Q: The target is a winged helix DNA-binding protein from Burkholderiales. What stands out most at its binding site?

A: An arginine in the loop between two strands. It carries a positive charge beside a largely greasy surface built from two helices and the strands, so a binder has to deal with both charge and oil.

Q: What are the two starting sequences?

A: The target's chain is this: MPDTEPTEPAKPRSRATRSSDGKAAIGIRDLVSYRLQKATYFATKGAYLFYAHEYEITPVEWRLLGNLYSDGSMSLVRLAEEVDTQLAQASRTIASLVKRELVIGQTDEEDGRRVSLSLTPKGKALYRKLLAEAVRYHNRLMESLTPSEQDILLQALEKLAVVGQELLAEENERG
The starting binder, a 64-residue minibinder, is this: MSVDELFEELMDLVDELFSEETREEAKRALEEVKERSGDFESEEAVMDELESVFLYFLLEFPDN

This is the structural model for those sequences.
Amino acid sequence: MPDTEPTEPAKPRSRATRSSDGKAAIGIRDLVSYRLQKATYFATKGAYLFYAHEYEITPVEWRLLGNLYSDGSMSLVRLAEEVDTQLAQASRTIASLVKRELVIGQTDEEDGRRVSLSLTPKGKALYRKLLAEAVRYHNRLMESLTPSEQDILLQALEKLAVVGQELLAEENERG
Amino acid sequence: MSVDELFEELMDLVDELFSEETREEAKRALEEVKERSGDFESEEAVMDELESVFLYFLLEFPDN
Repeated sequence: MPDTEPTEPAKPRSRATRSSDGKAAIGIRDLVSYRLQKATYFATKGAYLFYAHEYEITPVEWRLLGNLYSDGSMSLVRLAEEVDTQLAQASRTIASLVKRELVIGQTDEEDGRRVSLSLTPKGKALYRKLLAEAVRYHNRLMESLTPSEQDILLQALEKLAVVGQELLAEENERG
Repeated sequence: MSVDELFEELMDLVDELFSEETREEAKRALEEVKERSGDFESEEAVMDELESVFLYFLLEFPDN
């Protein structure tokens, strides 16, 4: 449902909440991580609704299919890690995708004991349709930016991701 | 993740996802891998086999 702004609290948007962050203090809405989360939500929600309505594909399924498309094949544990989801959810989702004939298990030729997951031709064809919609959203978002802003944004996001991975590693070592 | 942790998680998933008919056979197969873990080259090899056995039952008997 599109939401027109029924009120415009321009003056109290960020300041009216508590004034607790108005004295040189950084509040939650000033954090880059918070702003990224909000931007990600609006940047992806429409595409996710389209996937669900047109193809009965969930966001987790979209990410699983994308990782298999990019890497060709993956183990179940590795795949769960790549999409940042629990093994239980990945297992249920993969079982569903196999029933839909989008994913198959294959024996590793080099190590006959290993089974890996990959896309079927039907799965690849479906993923390409999903990706086309993702690219359409990407282009519309990027149209709001100058070419210079686009380059700066992508470079900044990469730098933030590197530092974020370092911070996560440091926290994991702290126990 | 350790072999023991993976084994227990897979056993729980068998109970959650598999039919009564398939559940006992899948558990027995996972238990057999765990029991003969000393025959493997490494803990990683044991975990790979556990995952492969689980996937075999998940994919060949999709009664979920």
The distinctive arginine is the target's Arg114. Structures and binding effects alike come from a structure prediction model and its scoring of the interface; none of them is measured.

Q: Where does the starting design sit on the target?

A: The model can't place it with confidence, so its contacts can't be read.

Q: The first step joins two mutations in the binder's helix 1, L10F/L17M. How does the pair change affinity for the target?

A: It probably raises it, and L10F/L17M becomes the best design so far. What Leu10 and Leu17 touched before is unknown. Now Phe10 packs on the target's Leu87, and Met17 lies against the target's Ser91 and Arg92. A likely reason is that both side chains offer broad nonpolar surface, though the step doesn't separate their shares.

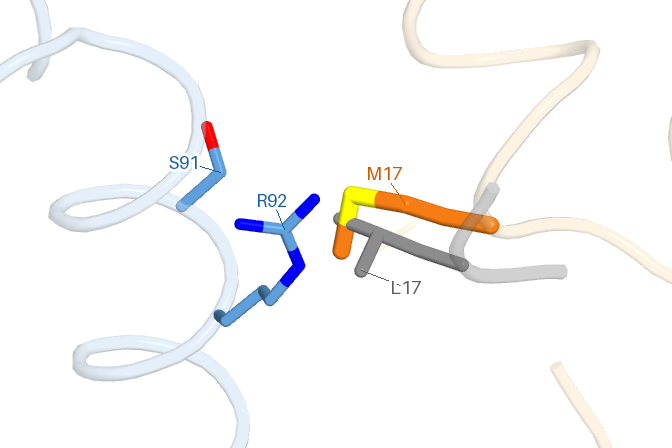
Close-up of L17M, with the old side chain in gray, the new one in orange and the target's Ser91 and Arg92 in blue. In every panel, a dashed line is a polar contact in that particular model; the description keeps to bonds found in a majority of the models.

Q: Next is L13I, also in helix 1, where the binder's Leu13 packs on the target's Leu87 and Ala88. Is it correct to say that this variant outperforms the best design so far in binding the target?

A: Correct, by prediction; L13I is carried forward. Ile13 still packs on Leu87 and Ala88, so the contacts don't explain the gain. Ile is as greasy as Leu but shaped differently, and a better fit is only a guess.

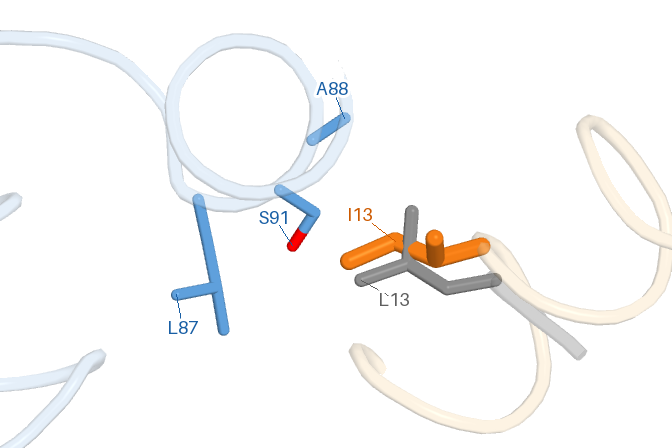
Close-up of L13I beside the target's Leu87, Ala88 and Ser91.

Q: The next step moves to helix 3 with S52D. The side chain of Ser52 hydrogen-bonds to the backbone of the target's Arg113. Would swapping in this variant improve the best design so far?

A: No, the prediction is a setback, and Ser52 stays. Yet Asp52 appears to gain: it packs on the target's Arg114 and Val115, forms a salt bridge with Arg114 and hydrogen-bonds to the backbone of Val115. The binder's Glu51 also reaches Val77. The listed contacts don't explain the loss; an added salt bridge is no guarantee of better predicted binding.

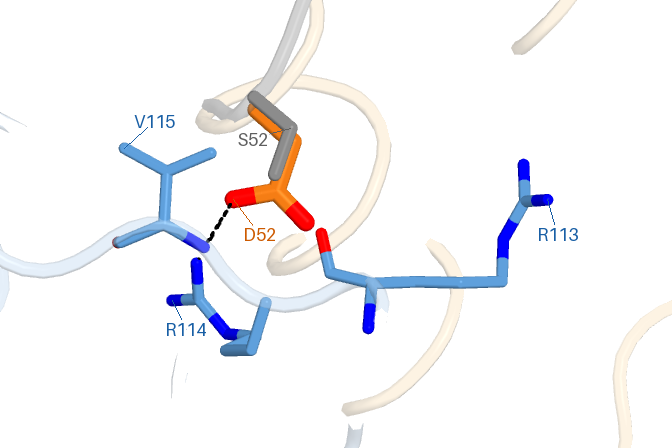
Close-up of S52D near the target's Arg113, Arg114 and Val115.

Q: What if S52D comes with a change in helix 1, as D12A/S52D? Asp12 has no steady contact with the target, and Ser52 still bonds to the backbone of Arg113. How does the pair change affinity?

A: It probably lowers it, so neither mutation is kept. Ala12 touches nothing steadily either, and Asp52 makes the same contacts with Arg114 and Val115 as it does alone. The result matches S52D by itself, and it leaves D12A unjudged.

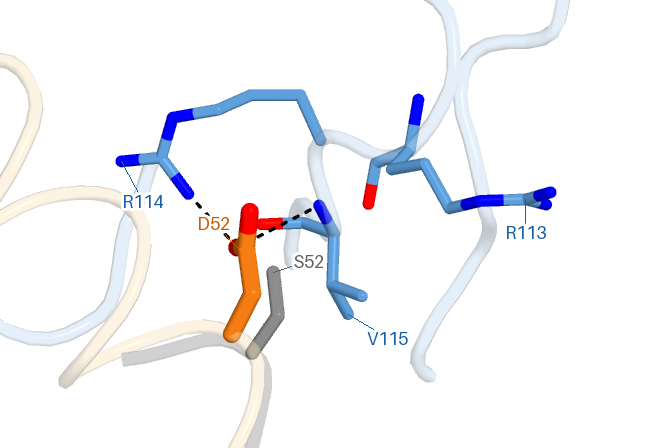
Close-up of S52D, from the D12A/S52D variant, near the target's Arg113, Arg114 and Val115.

Q: D4R reverses a charge near the start of helix 1, where Asp4 makes no steady contact with the target. Does this variant outperform the best design so far?

A: No; predicted performance is on par, and the best design so far stays as it was. Arg4 finds no steady contact either, which probably explains why so drastic a change of charge matters so little.

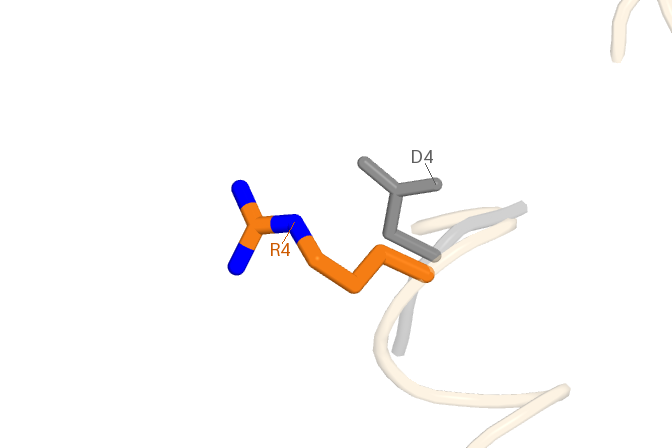
Close-up of D4R, with no target residue close enough to be drawn.

Q: S2T/S52D pairs a change in the loop before helix 1 with the Asp at position 52. Ser2 touches nothing steadily; Ser52 has its bond to the backbone of Arg113. Would this swap be an improvement?

A: No, it's a predicted setback, and it is dropped. Thr2 stays clear of the target. Asp52 again pairs with Arg114 and bonds to the backbone of Val115, while the binder's Glu51 packs on Val77 and adds its own salt bridge to Arg114. Even two acids on that arginine don't lift the prediction, and the contacts don't show why.

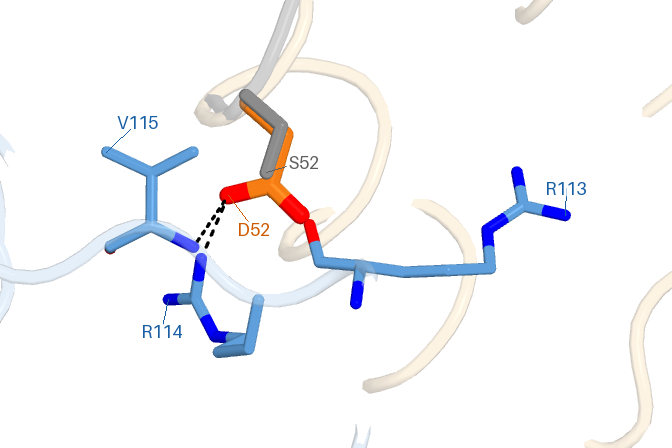
Close-up of S52D, from the S2T/S52D variant, near the target's Arg113, Arg114 and Val115.

Q: E32R flips a charge in helix 2, where Glu32 has no steady contact. How does it change affinity?

A: It probably leaves it unchanged, and the mutation isn't carried forward. Arg32 doesn't reach the target, although the binder's Glu49 now packs on the target's Arg113. Position 32 seems too remote for its charge to count for much.

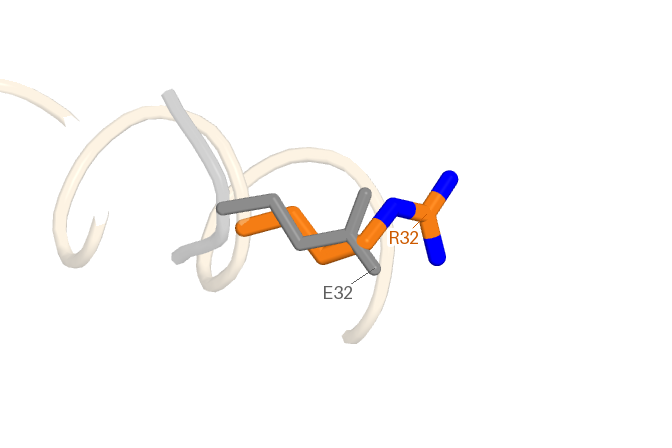
Close-up of E32R, with no target residue close enough to be drawn.

Q: E51W/F54H changes two helix 3 residues that do touch the target. Glu51 packs on Ser75 and Leu76 and hydrogen-bonds to the backbone of Leu76; Phe54 packs on Leu76 and Ser91. Does the variant outperform the best design so far?

A: No; it is predicted to underperform by a wide margin, and both residues are retained. The model no longer places the binder confidently, so there are no new contacts to read. The pair gives up an acid at 51 and a greasy ring at 54, which may be why, but the blame can't be divided.

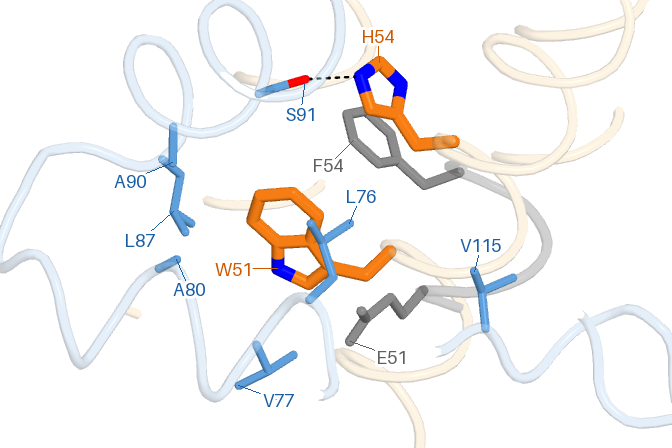
Close-up of E51W and F54H around the target's Leu76, Val77, Leu87, Ser91 and Val115.

Q: F10I/P62D returns to helix 1 and adds a change in the tail. Phe10 packs on the target's Leu87, and Pro62 just grazes Lys99. Would this swap improve the best design so far?

A: No, the prediction is a large setback, and both are rejected. Ile10 makes only slight contact with Leu87, and Asp62 has no steady contact. Glu51 picks up Val77 and Leu55 picks up Leu117, without rescuing the design. The smaller, non-aromatic Ile probably covers less of Leu87, though P62D may contribute.

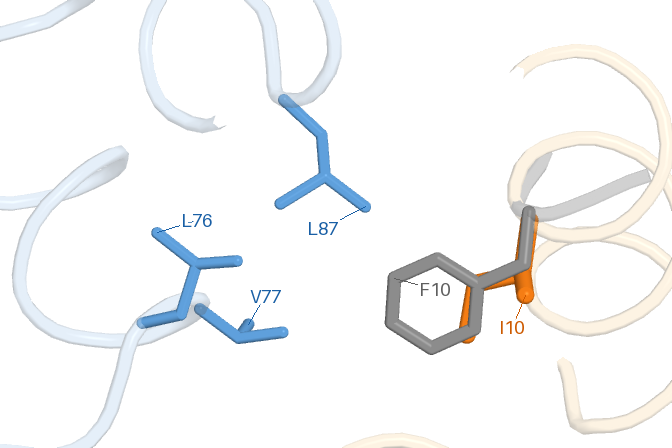
Close-up of F10I near the target's Leu76, Val77 and Leu87.

Q: The next step makes four mutations, L6F/E9W/S52D/L58V. Leu6 lightly touches Val77 and Leu87, Glu9 packs on Leu87, Ser52 bonds to the backbone of Arg113, and Leu58 packs on Ser91 and Ala95. How does the set change affinity?

A: It probably lowers it a great deal, and none is kept. The confident placement disappears, so the new contacts are unknown. Changing four contact residues at once, with two large aromatics among the replacements, may upset the packing, but no single mutation can be blamed.

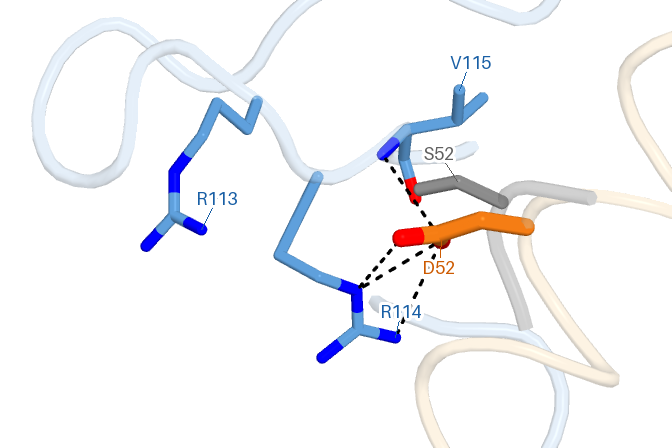
Close-up of S52D, from the four-mutation variant, near the target's Arg113, Arg114 and Val115.

Q: S52W/L59Y puts two aromatics in helix 3. Ser52 has the same backbone bond to Arg113, and Leu59 packs on the target's Val98. Does this variant outperform the best design so far?

A: No; it is predicted to fall far short, and it is set aside. Again no trustworthy placement remains. Trp52 is much bulkier than Ser, and Tyr59 brings a polar hydroxyl to a greasy spot; either could be at fault.

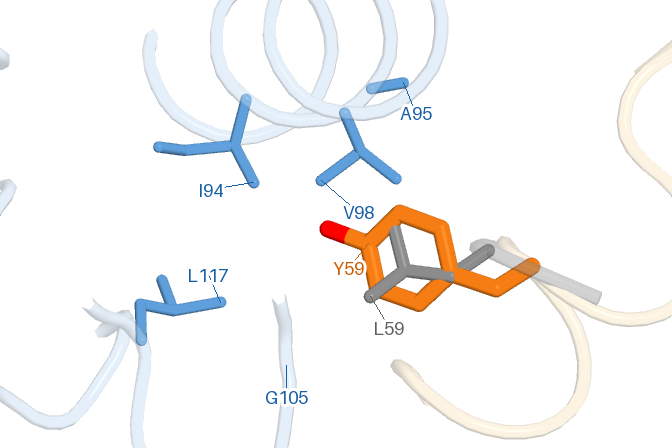
Close-up of L59Y, laid onto the earlier design's pose, near the target's Ile94, Ala95, Val98, Gly105 and Leu117.

Q: F54W tests position 54 alone. Phe54 packs on the target's Leu76 and Ser91. Would this swap be an improvement?

A: No, a setback by prediction, so Phe54 stays. Trp54 hydrogen-bonds to Ser91 but loses the packing on Leu76 and Ser91. Glu51 gains Val77, while Ile13 lets go of Leu87. The larger ring probably fits less well here, and one polar bond doesn't make up for it.

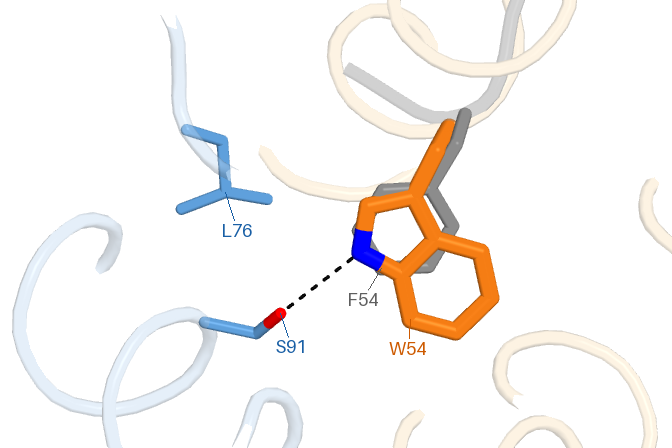
Close-up of F54W near the target's Leu76 and Ser91.

Q: V14S/S37A/E51D/E60R spreads four mutations over the three helices. Val14, Ser37 and Glu60 have no steady contact; Glu51 packs on Ser75 and Leu76 and bonds to the backbone of Leu76. How does the set change affinity?

A: It probably raises it, and all four mutations are carried forward. Asp51 packs on Ser75, Leu76 and Val77 and hydrogen-bonds to the backbone of both Leu76 and Val77. Phe10 now also reaches Leu76 and Val77, and Ser52 trades its bond to Arg113 for packing on Arg114. The shorter acid may suit this spot, but the gain belongs to the set; the other three new residues still touch nothing steadily.

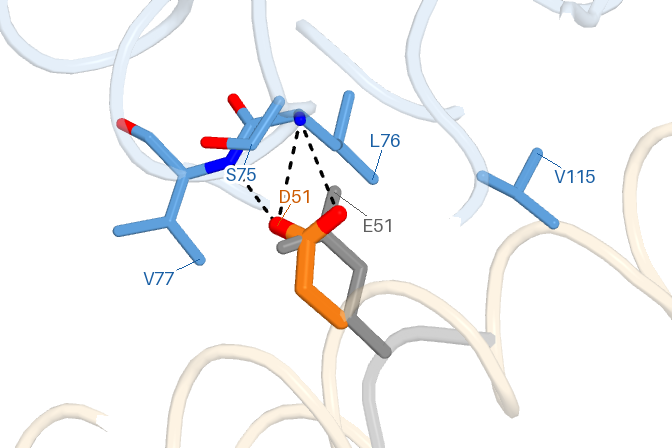
Close-up of E51D near the target's Ser75, Leu76, Val77 and Val115.

Q: On that new background comes S52A/L58M. Ser52 now packs on Arg114 and Val115 and bonds to the backbone of Val115; Leu58 packs on Ser91. Does the variant outperform the best design so far?

A: No; it is predicted to do far worse, and both are discarded. Ala52 keeps only Arg114, while Met58 spreads over Ser91, Ile94 and Ala95. Asp51 also loses Ser75. Ala can't make the side-chain hydrogen bond that Ser makes, a plausible part of the loss, but L58M isn't cleared.

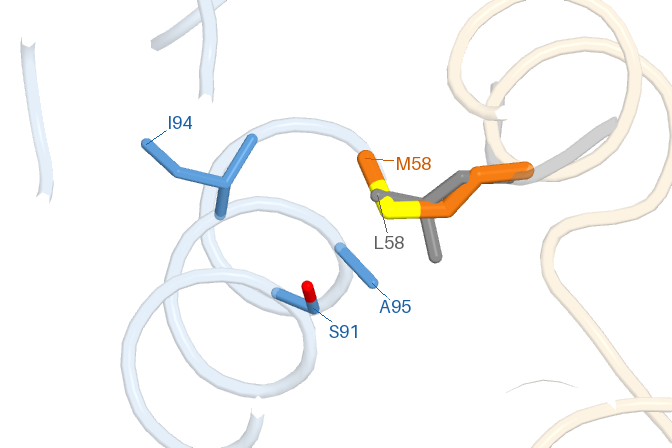
Close-up of L58M near the target's Ser91, Ile94 and Ala95.

Q: D51E/S52D sets two acids side by side. Asp51 packs on Ser75, Leu76 and Val77 with bonds to the backbone of the last two; Ser52 has its contacts with Arg114 and Val115. Would this swap improve matters?

A: No, it's a predicted setback, and Asp51 and Ser52 remain. Both acids form salt bridges with Arg114, and the backbone bonds to Leu76, Val77 and Val115 persist. But Glu51 loses Ser75, Leu6 loses Val77, and Phe10 loses Leu76 and Val77. The weaker greasy packing may outweigh the added charge pairing.

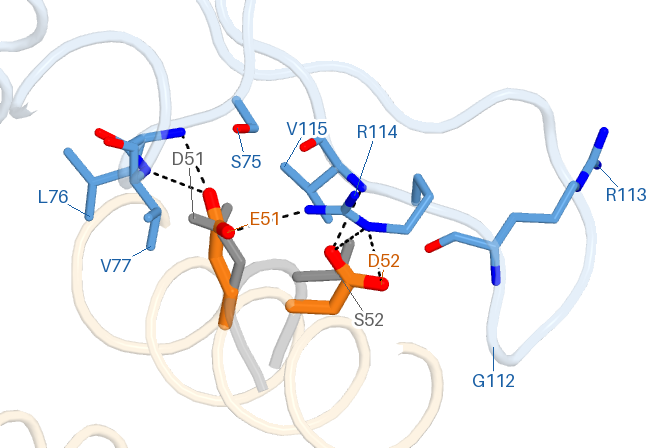
Close-up of D51E and S52D near the target's Ser75, Leu76, Val77, Arg113, Arg114 and Val115.

Q: S2T/D51E keeps Ser52 but restores Glu at 51. Ser2 has no steady contact, and Asp51 has the contacts just described. How does the pair change affinity?

A: It probably lowers it, so neither is adopted. Glu51 holds all of Asp51's contacts and Thr2 makes none, but Phe10 again loses Leu76 and Val77, and Ser52 loses its packing on Val115. The longer acid may shift its neighbors slightly, though S2T isn't separated out.

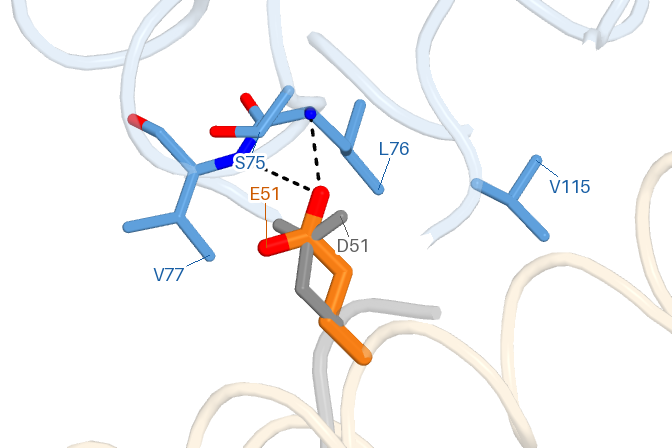
Close-up of D51E near the target's Ser75, Leu76, Val77 and Val115.

Q: E16R reverses a charge in helix 1, where Glu16 forms a salt bridge with the target's Arg92. Does this variant outperform the best design so far?

A: No; it is predicted to underperform, and Glu16 stays. Arg16 only skims Ala88, and the salt bridge is gone. Two positive charges facing each other probably repel.

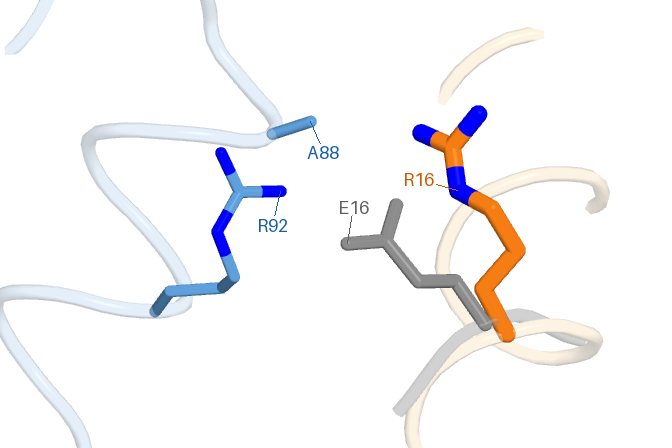
Close-up of E16R near the target's Ala88 and Arg92.

Q: Which design is best overall?

A: The one carrying L10F, L17M, L13I, V14S, S37A, E51D and E60R. It is predicted to be far better than the start, with a confidently modelled interface. Its sequence is this: MSVDELFEEFMDISDEMFSEETREEAKRALEEVKERAGDFESEEAVMDELDSVFLYFLLRFPDN

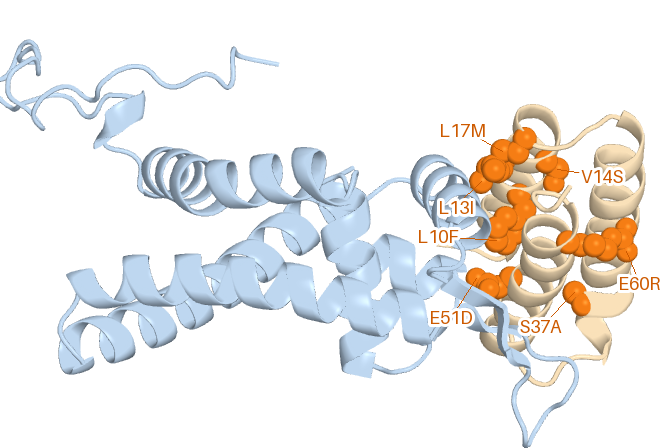
The whole final complex, with the target in pale blue, the binder in pale orange and the side chains that differ from the start as orange spheres.

Q: What, then, does this target want from a binder?

A: The predictions favor two helices that share the work. In helix 1, greasy side chains at 10, 13 and 17 cover the target's Leu87 and its surroundings: Phe at 10, Ile at 13, Met at 17. Ile at 13 is the clearest of these, since it was changed alone. Position 16 wants an acid opposite Arg92, and a positive charge there is best avoided.

In helix 3, Phe54 suits Leu76 and Ser91 better than Trp. Leu55, Leu58 and Leu59 extend the greasy contact toward Ala95, Val98 and Leu117, and no replacement tried at 58 or 59 helps, though each came with other mutations. Asp looks preferable to Glu at 51, always with that same caveat. Ser is favored at 52: Asp lowers the prediction even alone, while Ala and Trp appear only in pairs that do much worse.

Arg114 already has a salt bridge from the binder's Asp48, and piling on more acid isn't favored. Positions 4 and 32, away from the interface, tolerate a reversed charge but offer no gain.